# Designing a nanobody against a Lachnoclostridium DUF1540 protein

The target is a DUF1540 domain-containing protein from Lachnoclostridium, and the binder is a 124-residue nanobody.

Target sequence: MTDLRCEVCNCAYNDNHLCERKNISVKGPSAESPDATCCDSFCECGHGAKNAVHGEAALETDIYCNAEDCVHNECEKCTAHSIDVRGIGASQPEGTLCATFNCRHGESSYINSSIS

Starting nanobody: EVQLVESGGGLVRAGGSLRLSCAASLRTETFRILEAGWFRQDPGKEREFVAAIIWAKNVISYPDSVKGRFTISKDNARNAVYLQMNNLKPEDTAVYYCAVLILFLRSGRTEIYWGQGTQVTVSS

Structure prediction before any mutation:
């Protein structure tokens, strides 16, 4: 289990930056950076609907993740101590991202620093 | 330290238009913008979300209060985000702040940075 802080206040499962789901799914199978990932479990809090009936929000959440290039990914499960999910005003899962994603291959961390 | 340069504010009559700009720079290492957005704040009130864009995915979000009137855009080459504000109303009067989520490529670390704010005043 991983500590989850969710900054996506527009998500129906968000309760004071905690998640009411016992598990979430992070998607990003070809992601090489955080902004190519998303929380696939996101559900928009609609205008006519408040937060639906949910389970109790908890800090620890099971994070399933198919972003295989992330240093925290082991067998499609997140092993980070904590993660941060962002996406201001998101209306769909793609409007979110895992800000803790870190690419294990390092191409964007040092090869790109010499190109820019 | 990442520097954000905001510009484009000012005084305009109701019904007019303004375009805000926010450009990020850092001389000491390579970075990428992951998410950028605009917020506004009236004196004595809480900061209000205005627009956001997820950089790689080009996914854009607006609250209903500005949808159809405001347009966020980006320029990847300049590391800049823009807010085109059309059909401005007196209620849009506020200090506007850009916010960017920066990825530092050497460390893989992310941090959010805020601009210093630019005043937009819409007169009746």
């Amino acid at each position: 289990m991983t500590d989850l802080r969710c900054e996506v206040c527009n998500c129906a499962y968000n309760d004071n930056h905690l998640c009411e789901r016992k598990n979430i799914s992070v998607k990003g199978p070809s992601a090489e950076s955080p902004d190519a990932t998303c929380c696939d479990s996101f559900c928009e809090c609609g205008h006519g609907a408040k937060n639906a009936v949910h389970g109790e929000a908890a800090l620890e959440t099971d994070i399933y993740c198919n972003a295989e290039d992330c240093v925290h990914n082991e067998c499609e499960k997140c092993t980070a101590h904590s993660i941060d999910v962002r996406g201001i005003g998101a209306s769909q899962p793609e409007g979110t991202l895992c800000a803790t994603f870190n690419c294990r291959h390092g191409e964007s961390s040092y090869i790109n620093s010499s190109i820019s | 330290e990442v520097q954000l340069v905001e510009s484009g504010g000012g005084l305009v009559r109701a019904g007019g238009s303004l375009r805000l700009s926010c450009a990020a720079s850092l001389r000491t290492e390579t970075f990428r913008i992951l998410e950028a957005g605009w917020f506004r704040q009236d004196p004595g009130k809480e900061r209000e979300f205005v627009a956001a864009i997820i950089w790689a995915k080009n996914v854009i979000s607006y609250p209903d209060s500005v949808k159809g009137r405001f347009t966020i855009s980006k320029d990847n080459a300049r590391n800049a985000v823009y807010l085109q504000m059309n059909n401005l109303k007196p209620e849009d009067t506020a200090v506007y702040y850009c916010a960017v989520l920066i990825l530092f490529l050497r460390s893989g670390r992310t941090e959010i940075y805020w601009g210093q704010g630019t005043q937009v005043t819409v007169s009746s």

The site is mostly loop. At the start, the nanobody's CDR1 and CDR2 surround target Asp35, its framework meets target Ile88 and Gly89, and its CDR3 touches target Arg86 and Leu97. Numbering is sequential along each chain, with no antibody scheme applied.

All structures and binding effects here are computed, not measured. Each variant mutates the nanobody and is compared with the working design, the best one so far.

## 1. Arg106Ser

Arg106, in CDR3, has no consistent contact with the target. Predicted binding is essentially unchanged with serine. It finds no partner either, so this side chain seems to contribute little. Arg106 stays.

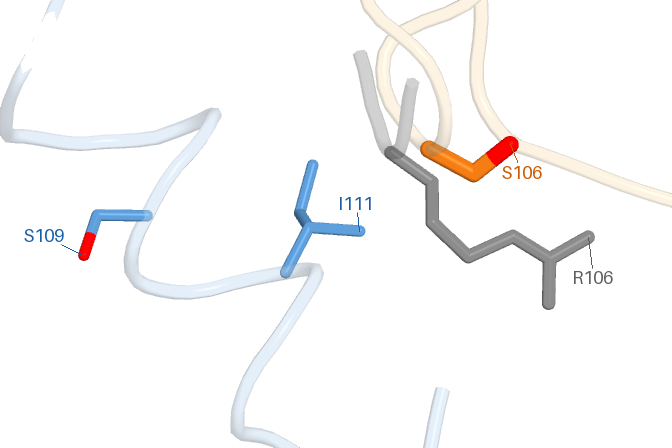
Arg106Ser near target Ser109 and Ile111, with the old side chain gray, the new one orange and target residues blue. In every panel, a dashed line is a polar contact in that particular model; a bond that most other predictions lack is treated as absent in the text.

## 2. Leu34Tyr

CDR1's Leu34 rests against target Pro34 and Asp35. Tyrosine is predicted to diminish binding sharply. The model cannot place this variant confidently, so there are no reliable contacts to read. The ring may simply be too large, and leucine is retained.

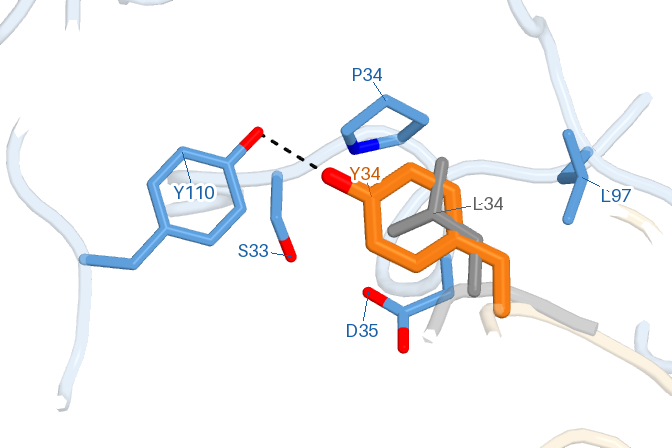
Leu34Tyr with target Pro34, Asp35 and Leu97.

## 3. Val59Glu

Val59, in CDR2, leans on target Glu94. Glutamate is predicted to diminish binding greatly. It hydrogen-bonds to target Gln92 but loses the Glu94 contact. A long, charged side chain may fit poorly here, and this one could also repel Glu94. The mutation is dropped.

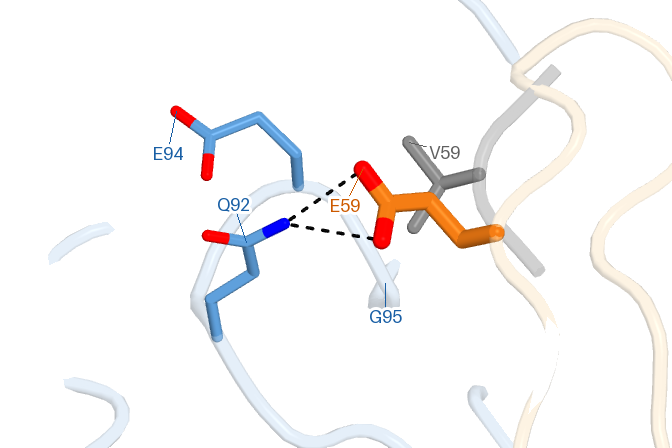
Val59Glu with target Gln92, Glu94 and Gly95.

## 4. Thr110Val

CDR3's Thr110 only grazes target Ala99. The swap is predicted to boost binding. Valine settles against Ala99, although binder Ile54 loses touch with target Leu97. Replacing a hydroxyl with a methyl preserves the branched shape and probably suits alanine's nonpolar side chain better. Val110 joins the working design.

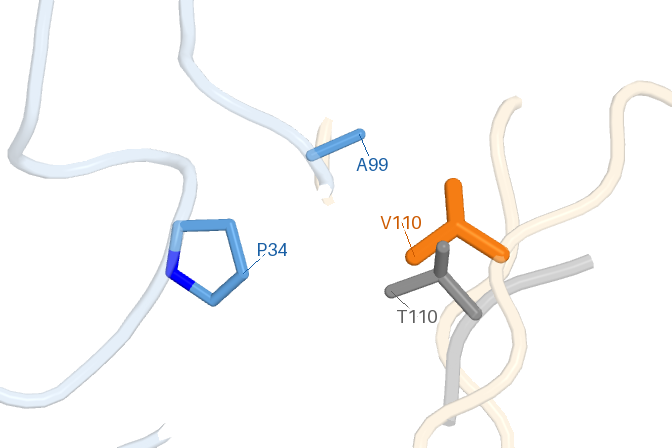
Thr110Val with target Pro34 and Ala99.

## 5. Val59Lys

Lysine now replaces the CDR2 valine that lies against target Glu94. Predicted binding is much diminished. Lys59 meets target Gln92 instead of pairing with Glu94. Binder Val110 gains contact with target Pro34, but binder Leu34 loses it, and binder Ile54 and Ala56 lose interactions with target Asp35.

Both charges fare badly, which suggests that length or charge itself matters more than sign. Val59 remains.

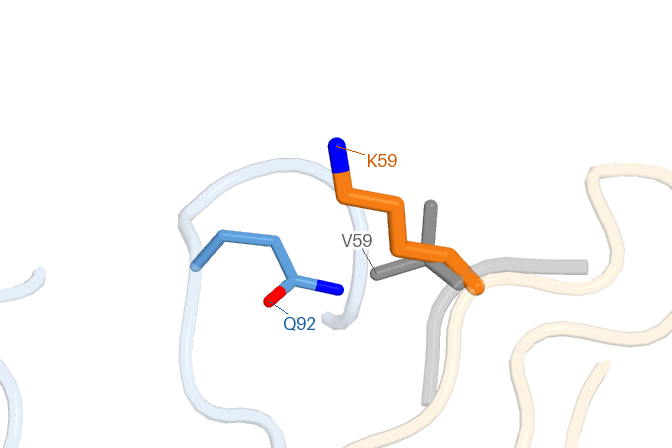
Val59Lys near target Gln92, with the old binder laid onto the new pose.

## 6. Gly108Arg

Gly108, in CDR3, has no side chain and no lasting target contact. Arginine is predicted to boost binding. It forms a salt bridge with target Glu107, hydrogen-bonds to the backbone of target Phe101 and lies along target Asn102. Binder Leu105 also comes against Glu107.

Arginine's reach and positively charged, hydrogen-donating tip apparently extend the interface onto this patch. The working design now carries Val110 and Arg108.

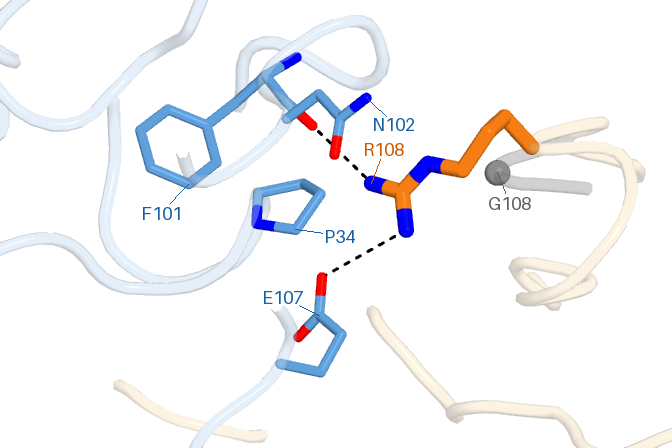
Gly108Arg with target Phe101, Asn102 and Glu107.

## 7. Val59Thr

Val59, still beside target Glu94, becomes threonine. The model predicts no real change in binding. Thr59 preserves that contact and adds a hydrogen bond to Glu94's backbone. Compared with glutamate and lysine, this suggests that a compact, uncharged side chain fits, even a polar one. With no clear gain, valine stays.

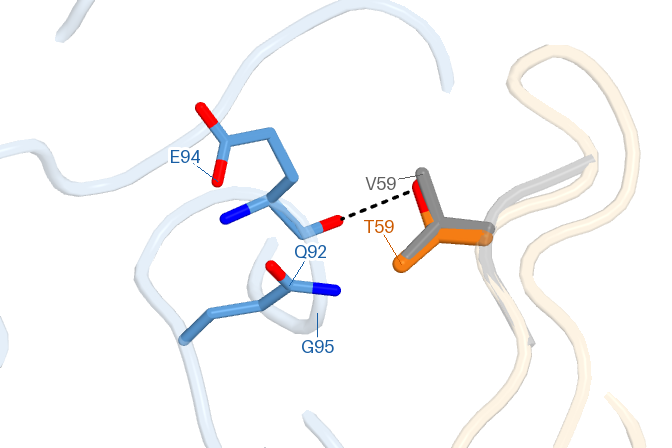
Val59Thr with target Gln92, Glu94 and Gly95.

## 8. Leu34Ser

In the working design, CDR1's Leu34 touches target Pro34, Asp35 and Leu97. Serine is predicted to diminish binding severely. It reaches only Asp35. Binder Arg108 gains a hydrogen bond to target Asn102 but loses its bonds to Phe101 and Glu107, and binder Leu105 leaves Glu107 too.

Taken with tyrosine, this points to a space suited to a medium-sized hydrophobic residue. Leu34 is kept.

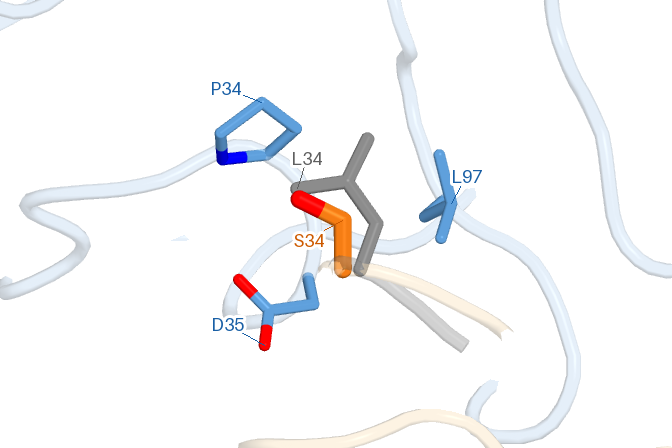
Leu34Ser with target Pro34, Asp35 and Leu97.

## 9. Ile54His

Ile54, in CDR2, sits against target Asp35 and Gly95. Binding is predicted to hold about level. Histidine retains both contacts and hydrogen-bonds to Asp35's backbone, but the pose shifts. Binder Ala56 lets go of Asp35 and binder Leu34 of target Pro34, while binder Glu35 reaches target Leu97. The gains and losses may cancel, and Ile54 stays.

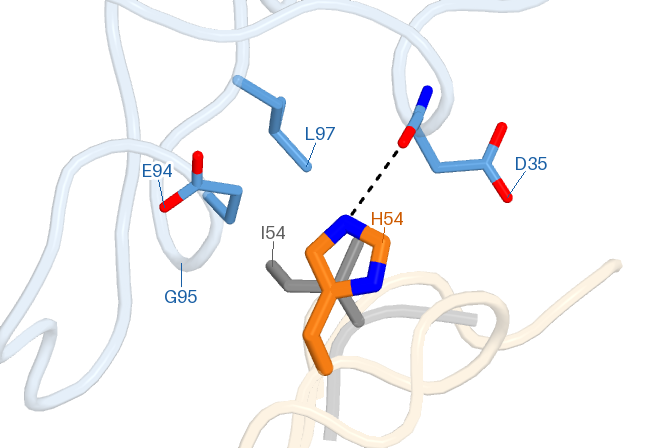
Ile54His with target Asp35, Glu94, Gly95 and Leu97.

## 10. Glu35Tyr

CDR1's Glu35 lies along target Gly87 and Ile88 and hydrogen-bonds to the Ile88 backbone. Tyrosine leaves predicted binding much as it was. It reproduces these interactions, so a negative charge appears unnecessary. The working design keeps glutamate.

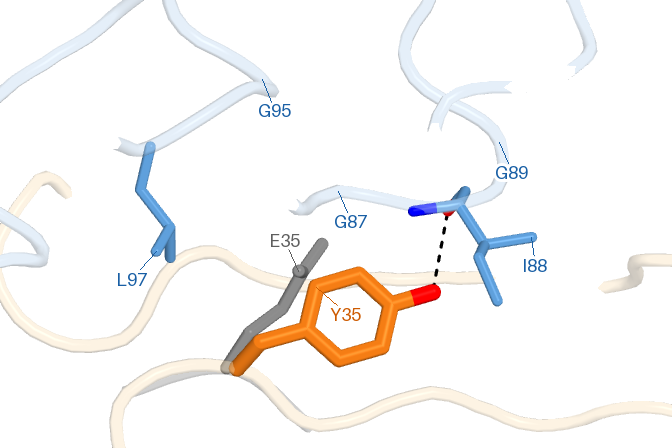
Glu35Tyr with target Gly87, Ile88 and Gly89.

## 11. Glu35Gln

The same glutamate, beside target Gly87 and Ile88, becomes glutamine. This is predicted to diminish binding. Gln35 still holds Ile88 and adds a hydrogen bond to the target's Gly95 backbone, but leaves Gly87. The pose shifts, forming some new contacts while separating binder Leu34 from target Pro34 and weakening CDR2's hold on target Asp35.

Tyrosine is tolerated, so lost charge alone is an unlikely cause. The rearrangement may matter, though Ile54His shifts the pose without a penalty. Glu35 remains.

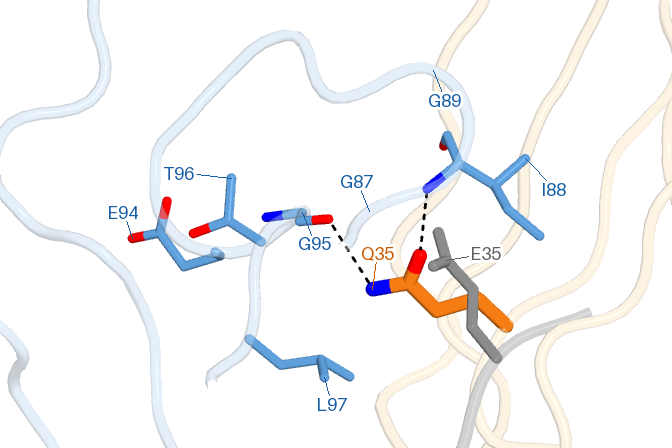
Glu35Gln with target Gly87, Ile88 and Gly95.

## 12. Leu103Tyr

Leu103, in CDR3, contacts target Pro34. With tyrosine, the prediction is diminished binding. The ring still touches Pro34, and binder Phe49 picks up target Ile88, but binder Arg108 loses its hydrogen bond to target Phe101. The extra bulk may displace the arginine. Leucine stays.

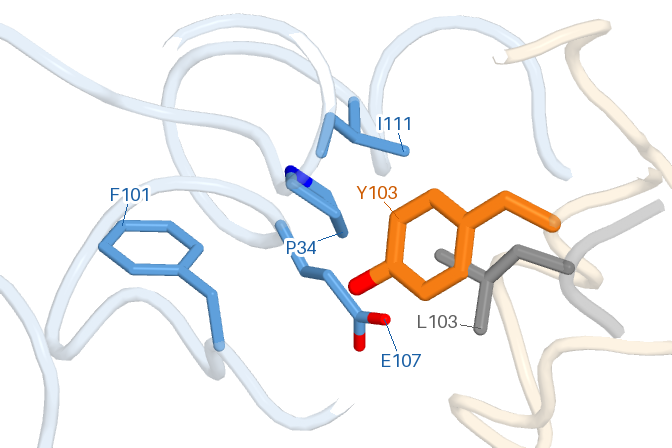
Leu103Tyr with target Pro34, Phe101 and Glu107.

## 13. Arg108Gln

CDR3's Arg108 engages target Phe101, Asn102 and Glu107. Substituting glutamine is predicted to diminish binding. It merely brushes Asn102, and binder Leu105 loses Glu107. As with the original glycine, the likely shortfall is reach, positive charge or both. Arginine is retained.

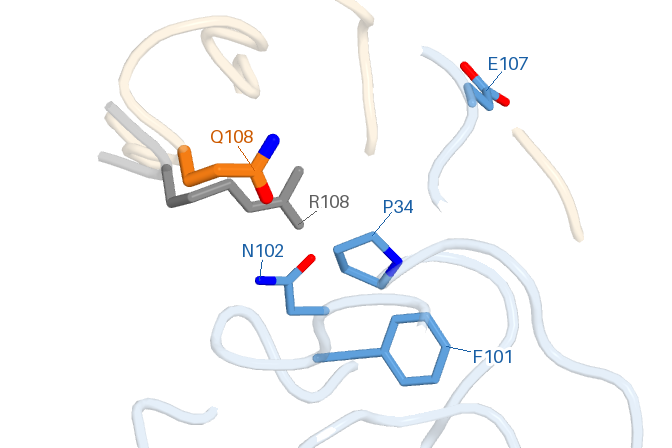
Arg108Gln with target Phe101, Asn102 and Glu107.

## 14. Glu29Arg

Glu29, in CDR1, makes no persistent target contact. Reversing its charge has little predicted effect on binding. Arg29 also lacks a partner. Binder Arg32 loses its salt bridge to target Asp35, and the contacts do not explain why that costs so little. Glu29 stays.

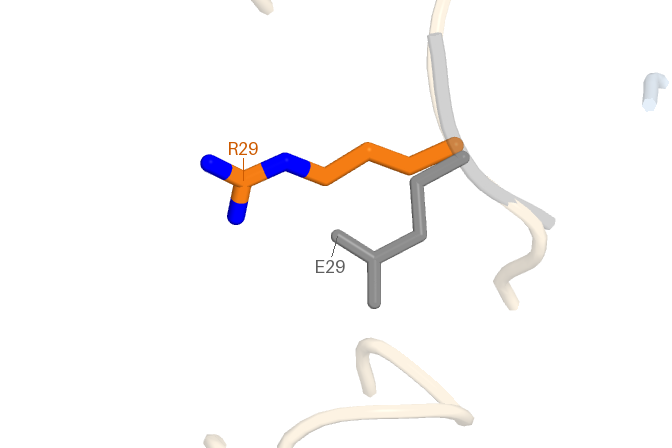
Glu29Arg, with no target residue close enough to be drawn.

## 15. Leu103Phe

Phenylalanine replaces the CDR3 leucine that touches target Pro34. The mutation is predicted to diminish binding. Phe103 keeps that contact, but binder Arg108 loses its bonds to target Phe101 and Glu107, and binder Val110 loses a backbone hydrogen bond to target Arg86.

Both aromatics disturb Arg108, implicating ring bulk more than tyrosine's hydroxyl. Leu103 is kept.

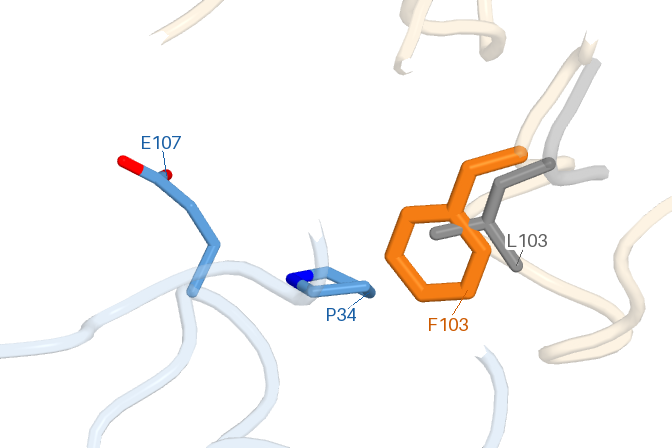
Leu103Phe with target Pro34 and Glu107.

## 16. Ser61Glu

Ser61, in CDR2, hydrogen-bonds to the backbone of target Gly89. Predicted binding barely moves with glutamate. It lies along target Gly89, Ala90 and Ser91, trading the old hydrogen bond for bonds to Ser91's backbone and side chain. The wider contact may be offset by the cost of stripping water from a carboxylate. Serine remains.

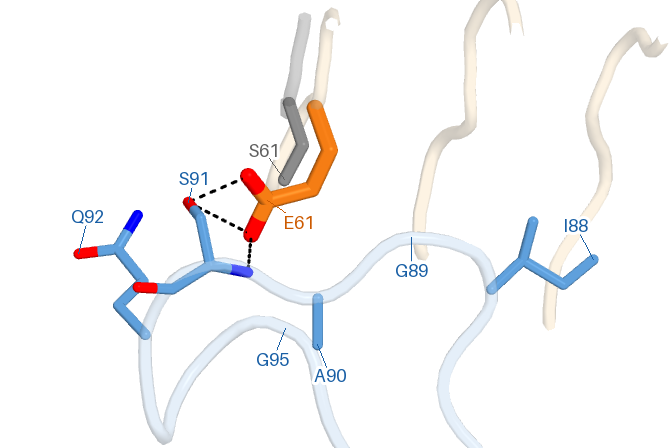
Ser61Glu with target Gly89, Ala90 and Ser91.

## The final design

The best design combines Thr110Val and Gly108Arg. It is predicted to bind much better than the starting nanobody, with a confidently modelled interface.

Final nanobody: EVQLVESGGGLVRAGGSLRLSCAASLRTETFRILEAGWFRQDPGKEREFVAAIIWAKNVISYPDSVKGRFTISKDNARNAVYLQMNNLKPEDTAVYYCAVLILFLRSRRVEIYWGQGTQVTVSS

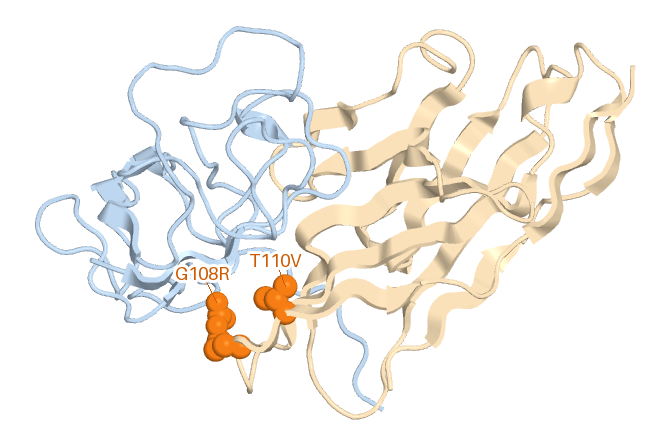
The final complex, with the target pale blue, the binder pale orange and side chains that differ from the start as orange spheres.

## What this target wants from a binder

The predictions favor a CDR3 with a small hydrophobic residue at binder position 110, facing target Ala99, and arginine at 108, reaching target Glu107 and the Phe101 backbone. They favor leucine at binder positions 34 and 103, both against target Pro34, and compact, uncharged valine or threonine at 59, beside target Glu94.

The modelled interface also includes binder Lys57 bonding to the backbone of target Thr37, Glu94 and Thr96, binder Phe39 and Ile112 against target Ile88, and binder Phe31 pairing backbones with target Asn112 and Ser113. These binder positions are not varied, so their needs are untested.

Binder positions 29, 54, 61 and 106 tolerate the substitutions tried, and 35 accepts glutamate or tyrosine. The predictions argue against aromatics at 103, tyrosine or serine at 34, long charged residues at 59, and glutamine at 35 or 108.